The target is ubiquitinyl hydrolase 1 from Echinostoma caproni.

Target sequence: MCNGLNQYALLSLPEVLCVHLKRFRSHYTDTSKITAAVAFPLHDLDLRPYLHEDCTDEVTTYDLISVICHHGGYGGGHYITYALNWRSQKWYEFDDDLVTERDPEQIAQLTSEAYILFYR

Starting minibinder: QREEEYLRLAEAAFDTVDEADLEDGFDEEESEEEKRRKKRSILRALRANGIYGPVMILSFDPEGRLVGARRIRQ

This is the structural model for those sequences.
Amino acid sequence: MCNGLNQYALLSLPEVLCVHLKRFRSHYTDTSKITAAVAFPLHDLDLRPYLHEDCTDEVTTYDLISVICHHGGYGGGHYITYALNWRSQKWYEFDDDLVTERDPEQIAQLTSEAYILFYR
Amino acid sequence: QREEEYLRLAEAAFDTVDEADLEDGFDEEESEEEKRRKKRSILRALRANGIYGPVMILSFDPEGRLVGARRIRQ
């Protein structure tokens, strides 16, 4: 039967979902960052595969509202935040005090830098 | 039997995290400064979207497997 004790299965879906990509490995004194490309959808991320069989939620898809990117190595580097302004529907890059508008295609290309994503 | 698995998974999905401990479940070996920078970035992303309520964090390993699920409040 199911081996679910060492497996995560969701009973309900949240209004806001944070997707954390585990890019940092630590093994004793050796730490590293994983930069493998991860294609993340801007629209229609479907959580159905992760739901427990008893979950009754019918709407299981989410749209991207923010991406946090990390540039550089472990223990240092630089965080840049990308967020969709819900009123204007435009994407903005927040690099410390510098705010720059970005095209959705530029957001979709952050496949090696995306570290934390928010969906709604 | 299924009910026990069900309850354990439900508890994992509904765990709450104090805002001060937001970095837990990401990387525990980061310096305090790195944790603060990460928390600042996360809060900026949430504020930019007007999100002040609870958030569920799903952690995926490099193979795309779900390896963690946590709920946080702000």
């Amino acid at each position: 039967m199911c081996n679910g004790l060492n497996q995560y299965a969701l009973l309900s879906l949240p209004e806001v979902l944070c997707v954390h990509l585990k890019r940092f490995r630590s093994h004793y004194t050796d730490t590293s960052k994983i930069t493998a490309a991860v294609a993340f959808p801007l629209h229609d991320l479907d959580l159905r595969p992760y739901l427990h069989e008893d979950c009754t939620d019918e709407v299981t898809t989410y749209d991207l509202i923010s991406v946090i990117c990390h540039h550089g190595g472990y223990g240092g580097g630089h965080y840049i935040t990308y967020a969709l302004n819900w009123r204007s529907q435009k994407w903005y890059e927040f690099d410390d005090d510098l705010v720059t508008e970005r095209d959705p295609e530029q957001i979709a290309q952050l496949t090696s830098e995306a570290y934390i994503l928010f969906y709604r | 039997q299924r009910e026990e698995e069900y309850l354990r998974l439900a508890e994992a999905a509904f765990d709450t995290v104090d805002e001060a401990d937001l970095e837990d479940g990401f990387d525990e070996e980061e310096s305090e400064e790195e944790k603060r920078r990460k928390k600042r970035s996360i809060l900026r992303a949430l504020r930019a979207n007007g999100i002040y309520g609870p958030v569920m964090i799903l952690s995926f390993d490099p193979e795309g497997r779900l390896v963690g699920a946590r709920r946080i409040r702000q």

Every structure and binding effect here comes from computation rather than experiment.

## Trial 1: position 42

We begin with I42->N, which is computed to be strongly unfavorable. In the binder's second helix, isoleucine rests against target I68 and I116. With asparagine, no reliable binding pose emerges, plausibly because a polar amide suits this greasy patch poorly. We keep the starting design.

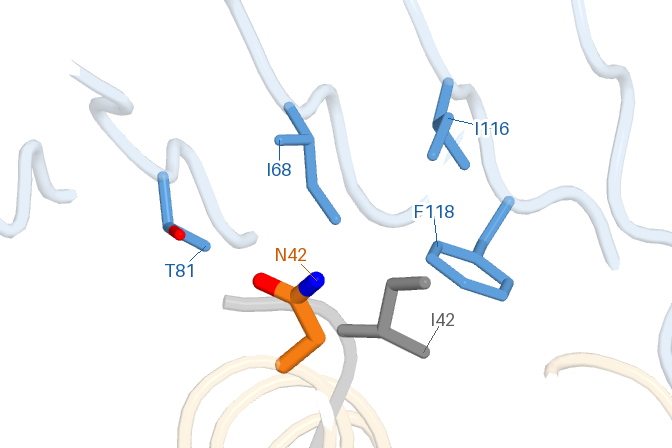
I42->N overlaid on the earlier pose near target I68, T81, I116 and F118, with the old side chain gray, the new one orange and target residues blue. Here and below, any dashes link polar atoms that lie close in one sampled model; the discussion ignores those that don't recur across predictions.

## Trial 2: position 29

Next comes E29->G, and predicted affinity is much higher. This loop residue gives up a hydrogen bond to target S26 but keeps its backbone bond to target Y74. Elsewhere, binder E3 and Y6 gain contacts around target L84, N85 and Y92. Glycine's flexibility may let the binder settle more comfortably. This becomes the current lead.

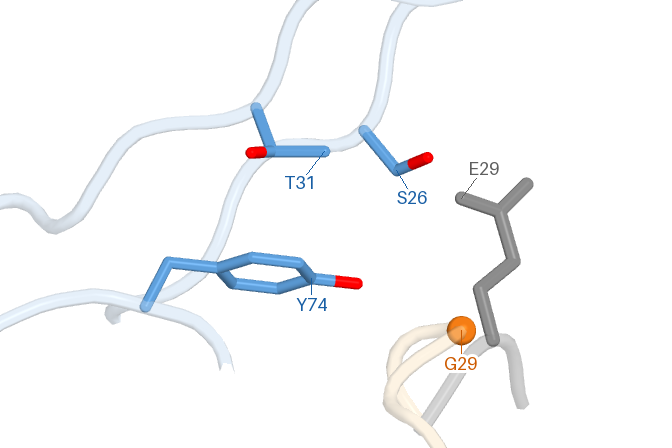
E29->G with target S26, T31 and Y74.

## Trial 3: position 61

With D61->N, predicted affinity is far lower. The loop aspartate has no consistent partner on the target, and asparagine only grazes target K22. Binder E3 loses its bonds to target N85 and Y92, but the local contacts don't explain so large a drop. Aspartate stays.

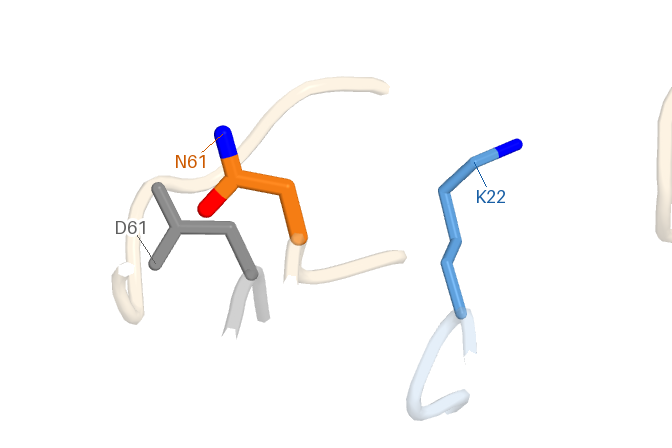
D61->N beside target K22.

## Trial 4: positions 6, 26 and 46

Together, Y6->T, F26->W and L46->F are computed to be unfavorable. In the first helix, tyrosine bonds to the backbone of target A83 and lies against L84, N85, Y92 and F94; threonine loses all of this. The enlarged residues keep their target partners: C18, H20 and I116 for position 26, and F118 for 46. Losing tyrosine is a plausible cause, though we can't separate the three. None is kept.

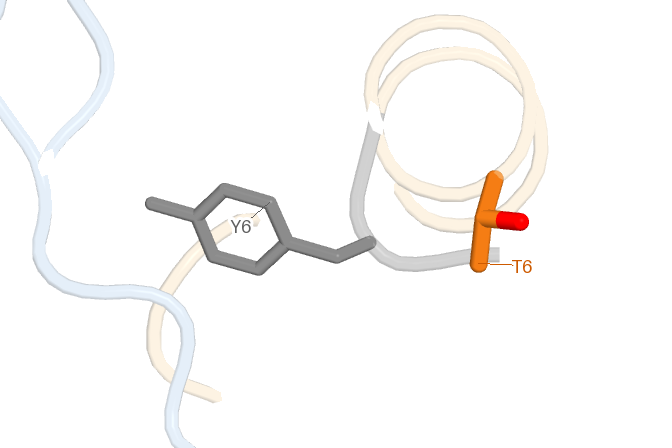
Y6->T, with the old binder overlaid on the new pose and no target residue near enough to draw.

## Trial 5: positions 56, 57 and 58

Now we try M56->V, I57->V and L58->M, and predicted affinity is higher. This binder strand pairs with a target strand through backbone hydrogen bonds. V56 lets go of target L10, keeps P14 and adds a backbone bond to V16, while V57 still touches target C18. M58 keeps target L17 and trades L10 for L47 and Y50.

Valine suits strands, and flexible methionine may fit that hydrophobic pocket better, but the credit belongs to the set. All three enter the current lead.

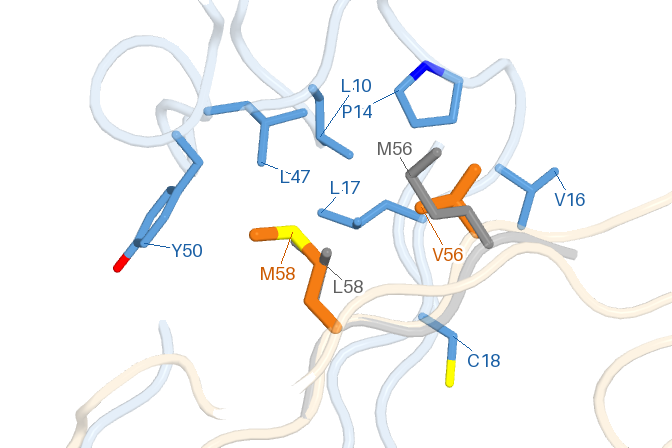
L58->M and M56->V among target L10, P14, V16, L17, C18, L47 and Y50.

## Trial 6: positions 28, 29 and 58

The combination E28->R, G29->I and M58->H is computed to be highly unfavorable. Binder E28 bonds to target H20, Y115 and the backbone of R23 and F24; arginine bonds only to S26. Isoleucine swaps the backbone bond to target Y74 for contact with G75. Histidine keeps the strand pairing but loses target L47 and Y50. The pose shifts, and any of these losses could matter. We discard the set.

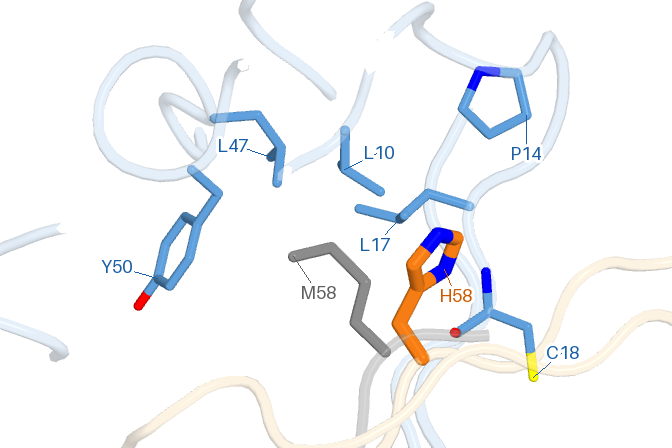
M58->H with target L10, P14, L17, C18, L47 and Y50.

## Trial 7: position 41

S41->A leaves predicted affinity about the same. In the second helix, serine touches target I68 and Y79; alanine keeps I68 and makes a backbone bond to T81. The hydroxyl seems dispensable, but with nothing gained, serine stays.

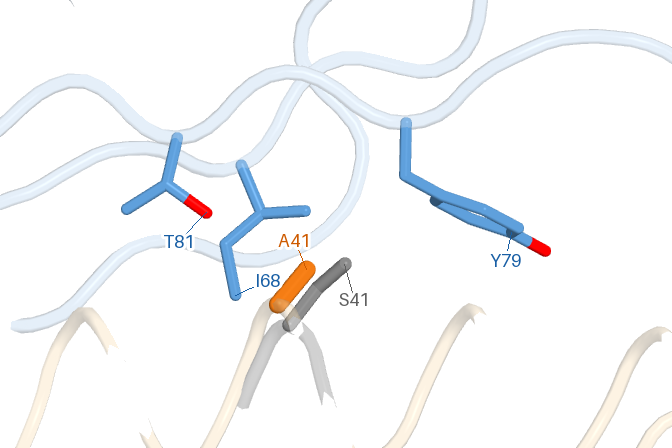
S41->A near target I68, Y79 and T81.

## Trial 8: position 26

What about F26->L? It is computed to be favorable. The loop phenylalanine lies against target C18, H20 and I116, whereas leucine makes no lasting contact. The pose shifts: binder V17 takes over H20 and I116, binder A20 makes a backbone bond to target K22, and binder E28 leaves H20 and K22. Removing the ring may make room for the first helix to dock. Leucine joins the current lead.

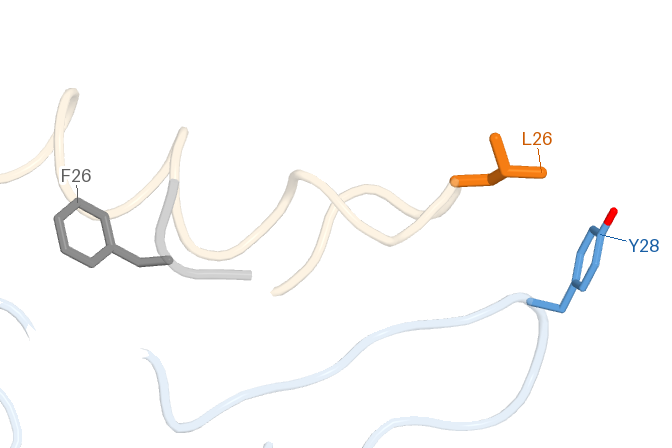
F26->L near target Y28, with the old binder overlaid on the new pose.

## Trial 9: position 27

For D27->T, predicted affinity is essentially unchanged. In the current pose, neither residue at this loop position holds on to the target, which may explain the indifference. We retain aspartate.

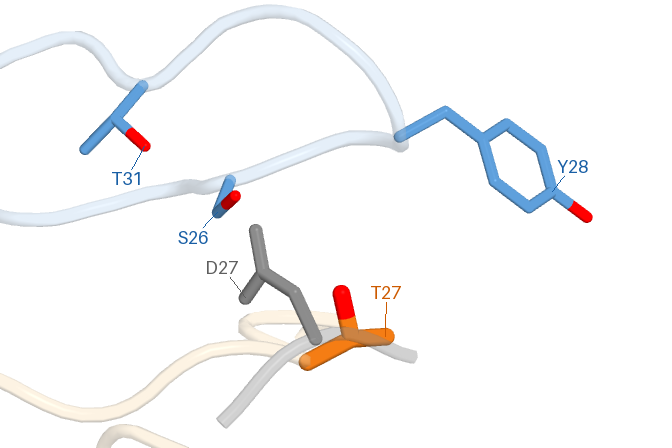
D27->T with target S26, Y28 and T31.

## Trial 10: position 44

R44->T gives much lower predicted affinity. From the second helix, arginine lies along target T81 and F94 and bonds to the backbone of D96. Threonine keeps the packing but loses that bond. The pose moves, and binder V17 and A20 lose their contacts. Arginine's long reach probably helps anchor the helix, and it stays.

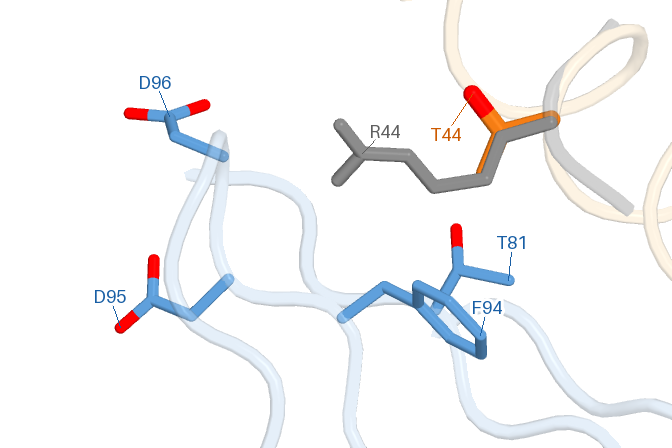
R44->T beside target T81, F94, D95 and D96.

## Trial 11: position 20

A20->Q is computed to be roughly neutral. This first-helix residue bonds to target K22 through its backbone, which glutamine does equally well. Binder D24 gains a backbone bond to target S26, without evident benefit. The current lead keeps alanine.

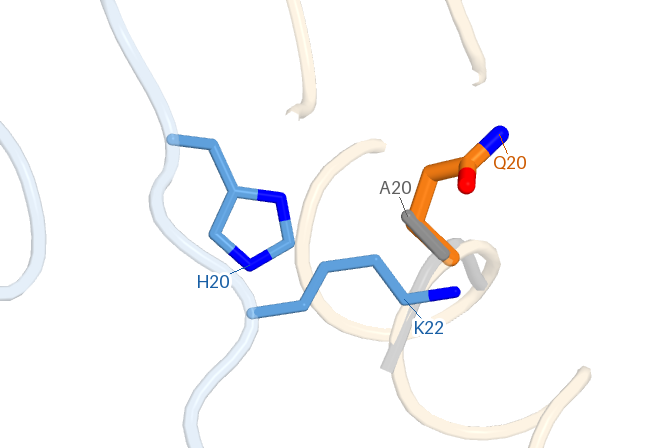
A20->Q near target H20 and K22.

## Trial 12: position 58

We return to the strand with M58->S, and predicted affinity is far lower. The backbone bonds to target C18 and H20 survive, but contact with L17, L47 and Y50 disappears and the pose shifts. Strand pairing alone seems insufficient: the pocket apparently needs hydrophobic bulk, which also fits the earlier histidine result. Methionine remains.

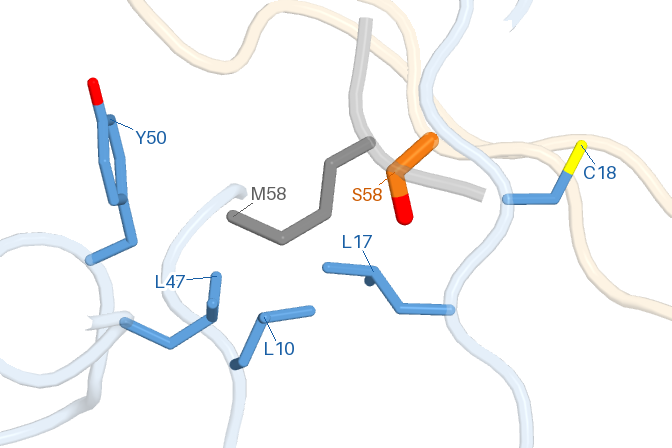
M58->S among target L10, L17, C18, L47 and Y50.

## Trial 13: position 29

G29->Y is computed to be very unfavorable. Tyrosine touches target F24 and Y74, but the backbone bond to Y74 goes, as does binder E34's contact with target G75. Glutamate kept that bond and still trailed glycine, so the loop may need glycine's freedom of shape as well. Glycine stays.

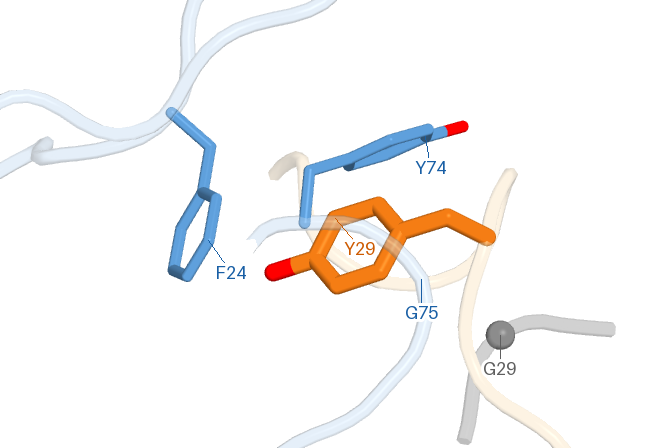
G29->Y near target F24, Y74 and G75, with the old binder overlaid on the new pose.

## Trial 14: position 65

With R65->K, predicted affinity hardly moves. The positive charge is preserved, and neither loop residue engages the target consistently. We leave the current lead as it is.

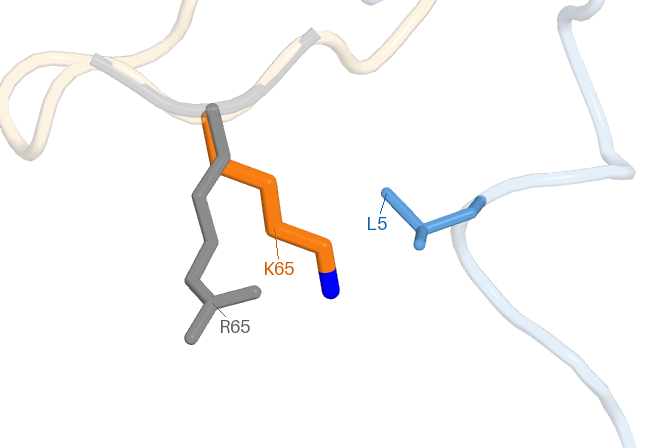
R65->K near target L5.

## Trial 15: positions 23, 41 and 48

Here E23->K, S41->L and A48->F come together, and predicted affinity is much lower. The charge reversal in the first helix removes a faint contact with target K22. In the second helix, leucine trades target I68 for Y79 and Y115, while phenylalanine presses against A83 and F94, where alanine only brushed A83 and L84. The pose shifts, and binder V17 and A20 disengage. Added bulk may displace the helix, though no mutation is isolated. We keep none.

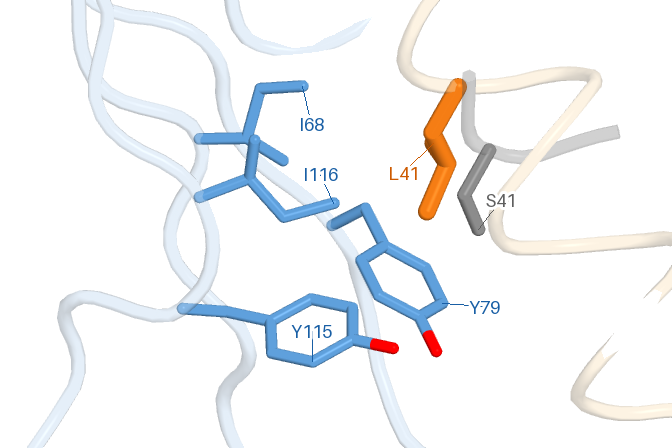
S41->L near target I68, Y79, Y115 and I116, with the old binder overlaid on the new pose.

## Trial 16: position 54

P54->D is computed to be favorable. Just before the binder's first strand, proline scarcely reaches target E15 and V16. Aspartate nestles against P14 and E15 and forms backbone bonds with E15 and V16, while binder R71 gains contacts with target L13 and P14. Proline has no backbone NH to donate, so replacing it probably lets the strand pairing extend. This is now the current lead.

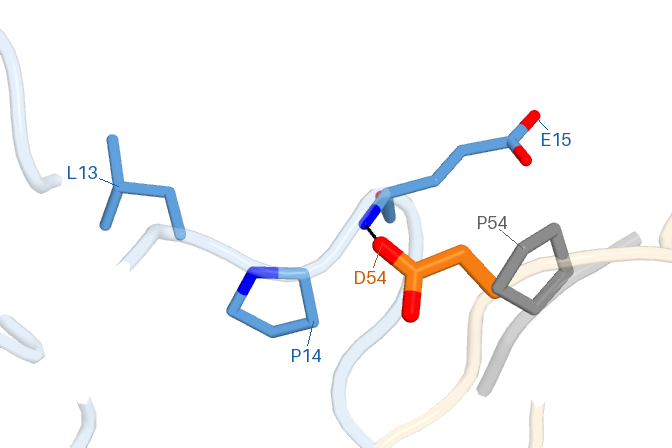
P54->D with target L13, P14 and E15.

## Trial 17: positions 20, 48 and 52

With A20->E, A48->V and Y52->P, predicted affinity is lower. Glutamate keeps the backbone bond to target K22. Valine reaches target I65, where alanine only skimmed A83, and the loop proline touches target E15 and V16, where tyrosine had no stable partner. Meanwhile, binder N49 loses target I65 and binder I51 loses target V16. The new contacts may cost better ones, but we can't single out a mutation. The set is dropped.

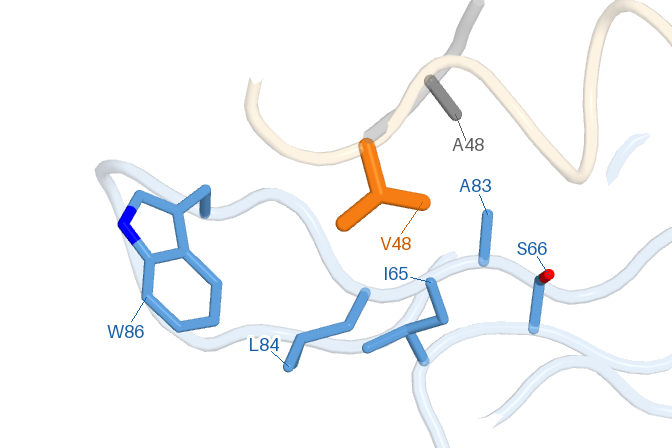
A48->V among target I65, S66, A83, L84 and W86.

## What the target wants

The best design overall comes from trial 16. It carries F26->L, E29->G, P54->D, M56->V, I57->V and L58->M, and its predicted affinity is much higher than at the start.

Final sequence: QREEEYLRLAEAAFDTVDEADLEDGLDEGESEEEKRRKKRSILRALRANGIYGDVVVMSFDPEGRLVGARRIRQ

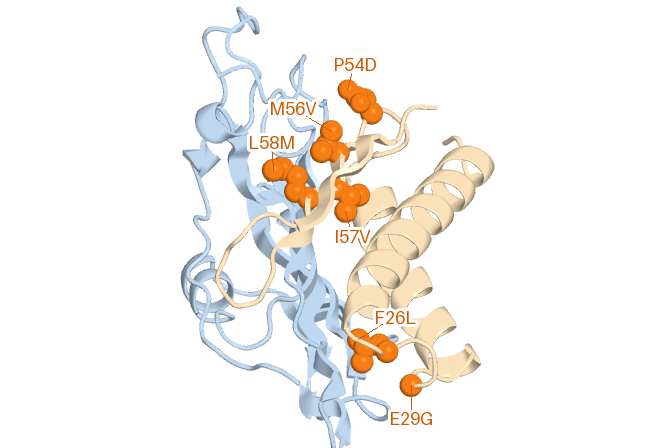
The final complex, with the target pale blue, the binder pale orange and side chains that differ from the start as orange spheres.

The predictions favor a binder strand, spanning positions 54 to 60, that pairs with the target between E15 and K22. They prefer aspartate to proline at 54, and a sizeable hydrophobic residue such as methionine at 58, facing target L17, L47 and Y50.

In the second helix, they favor hydrophobic I42 against target I68 and I116, and long R44 reaching the backbone of target D96. Small serine or alanine serves at 41. Binder A45 and L46 also cover target F118, though neither was tested alone. In the preceding loop, glycine is preferred at 29, and leucine over phenylalanine at 26, with binder V17 then covering target H20 and I116.

Binder positions 20, 27 and 65 tolerate the single mutations tried. The predictions argue against polar replacements at 42 or 58, shortening R44, adding bulk at 29, and changing D61 to asparagine, even though that aspartate has no steady contact with the target.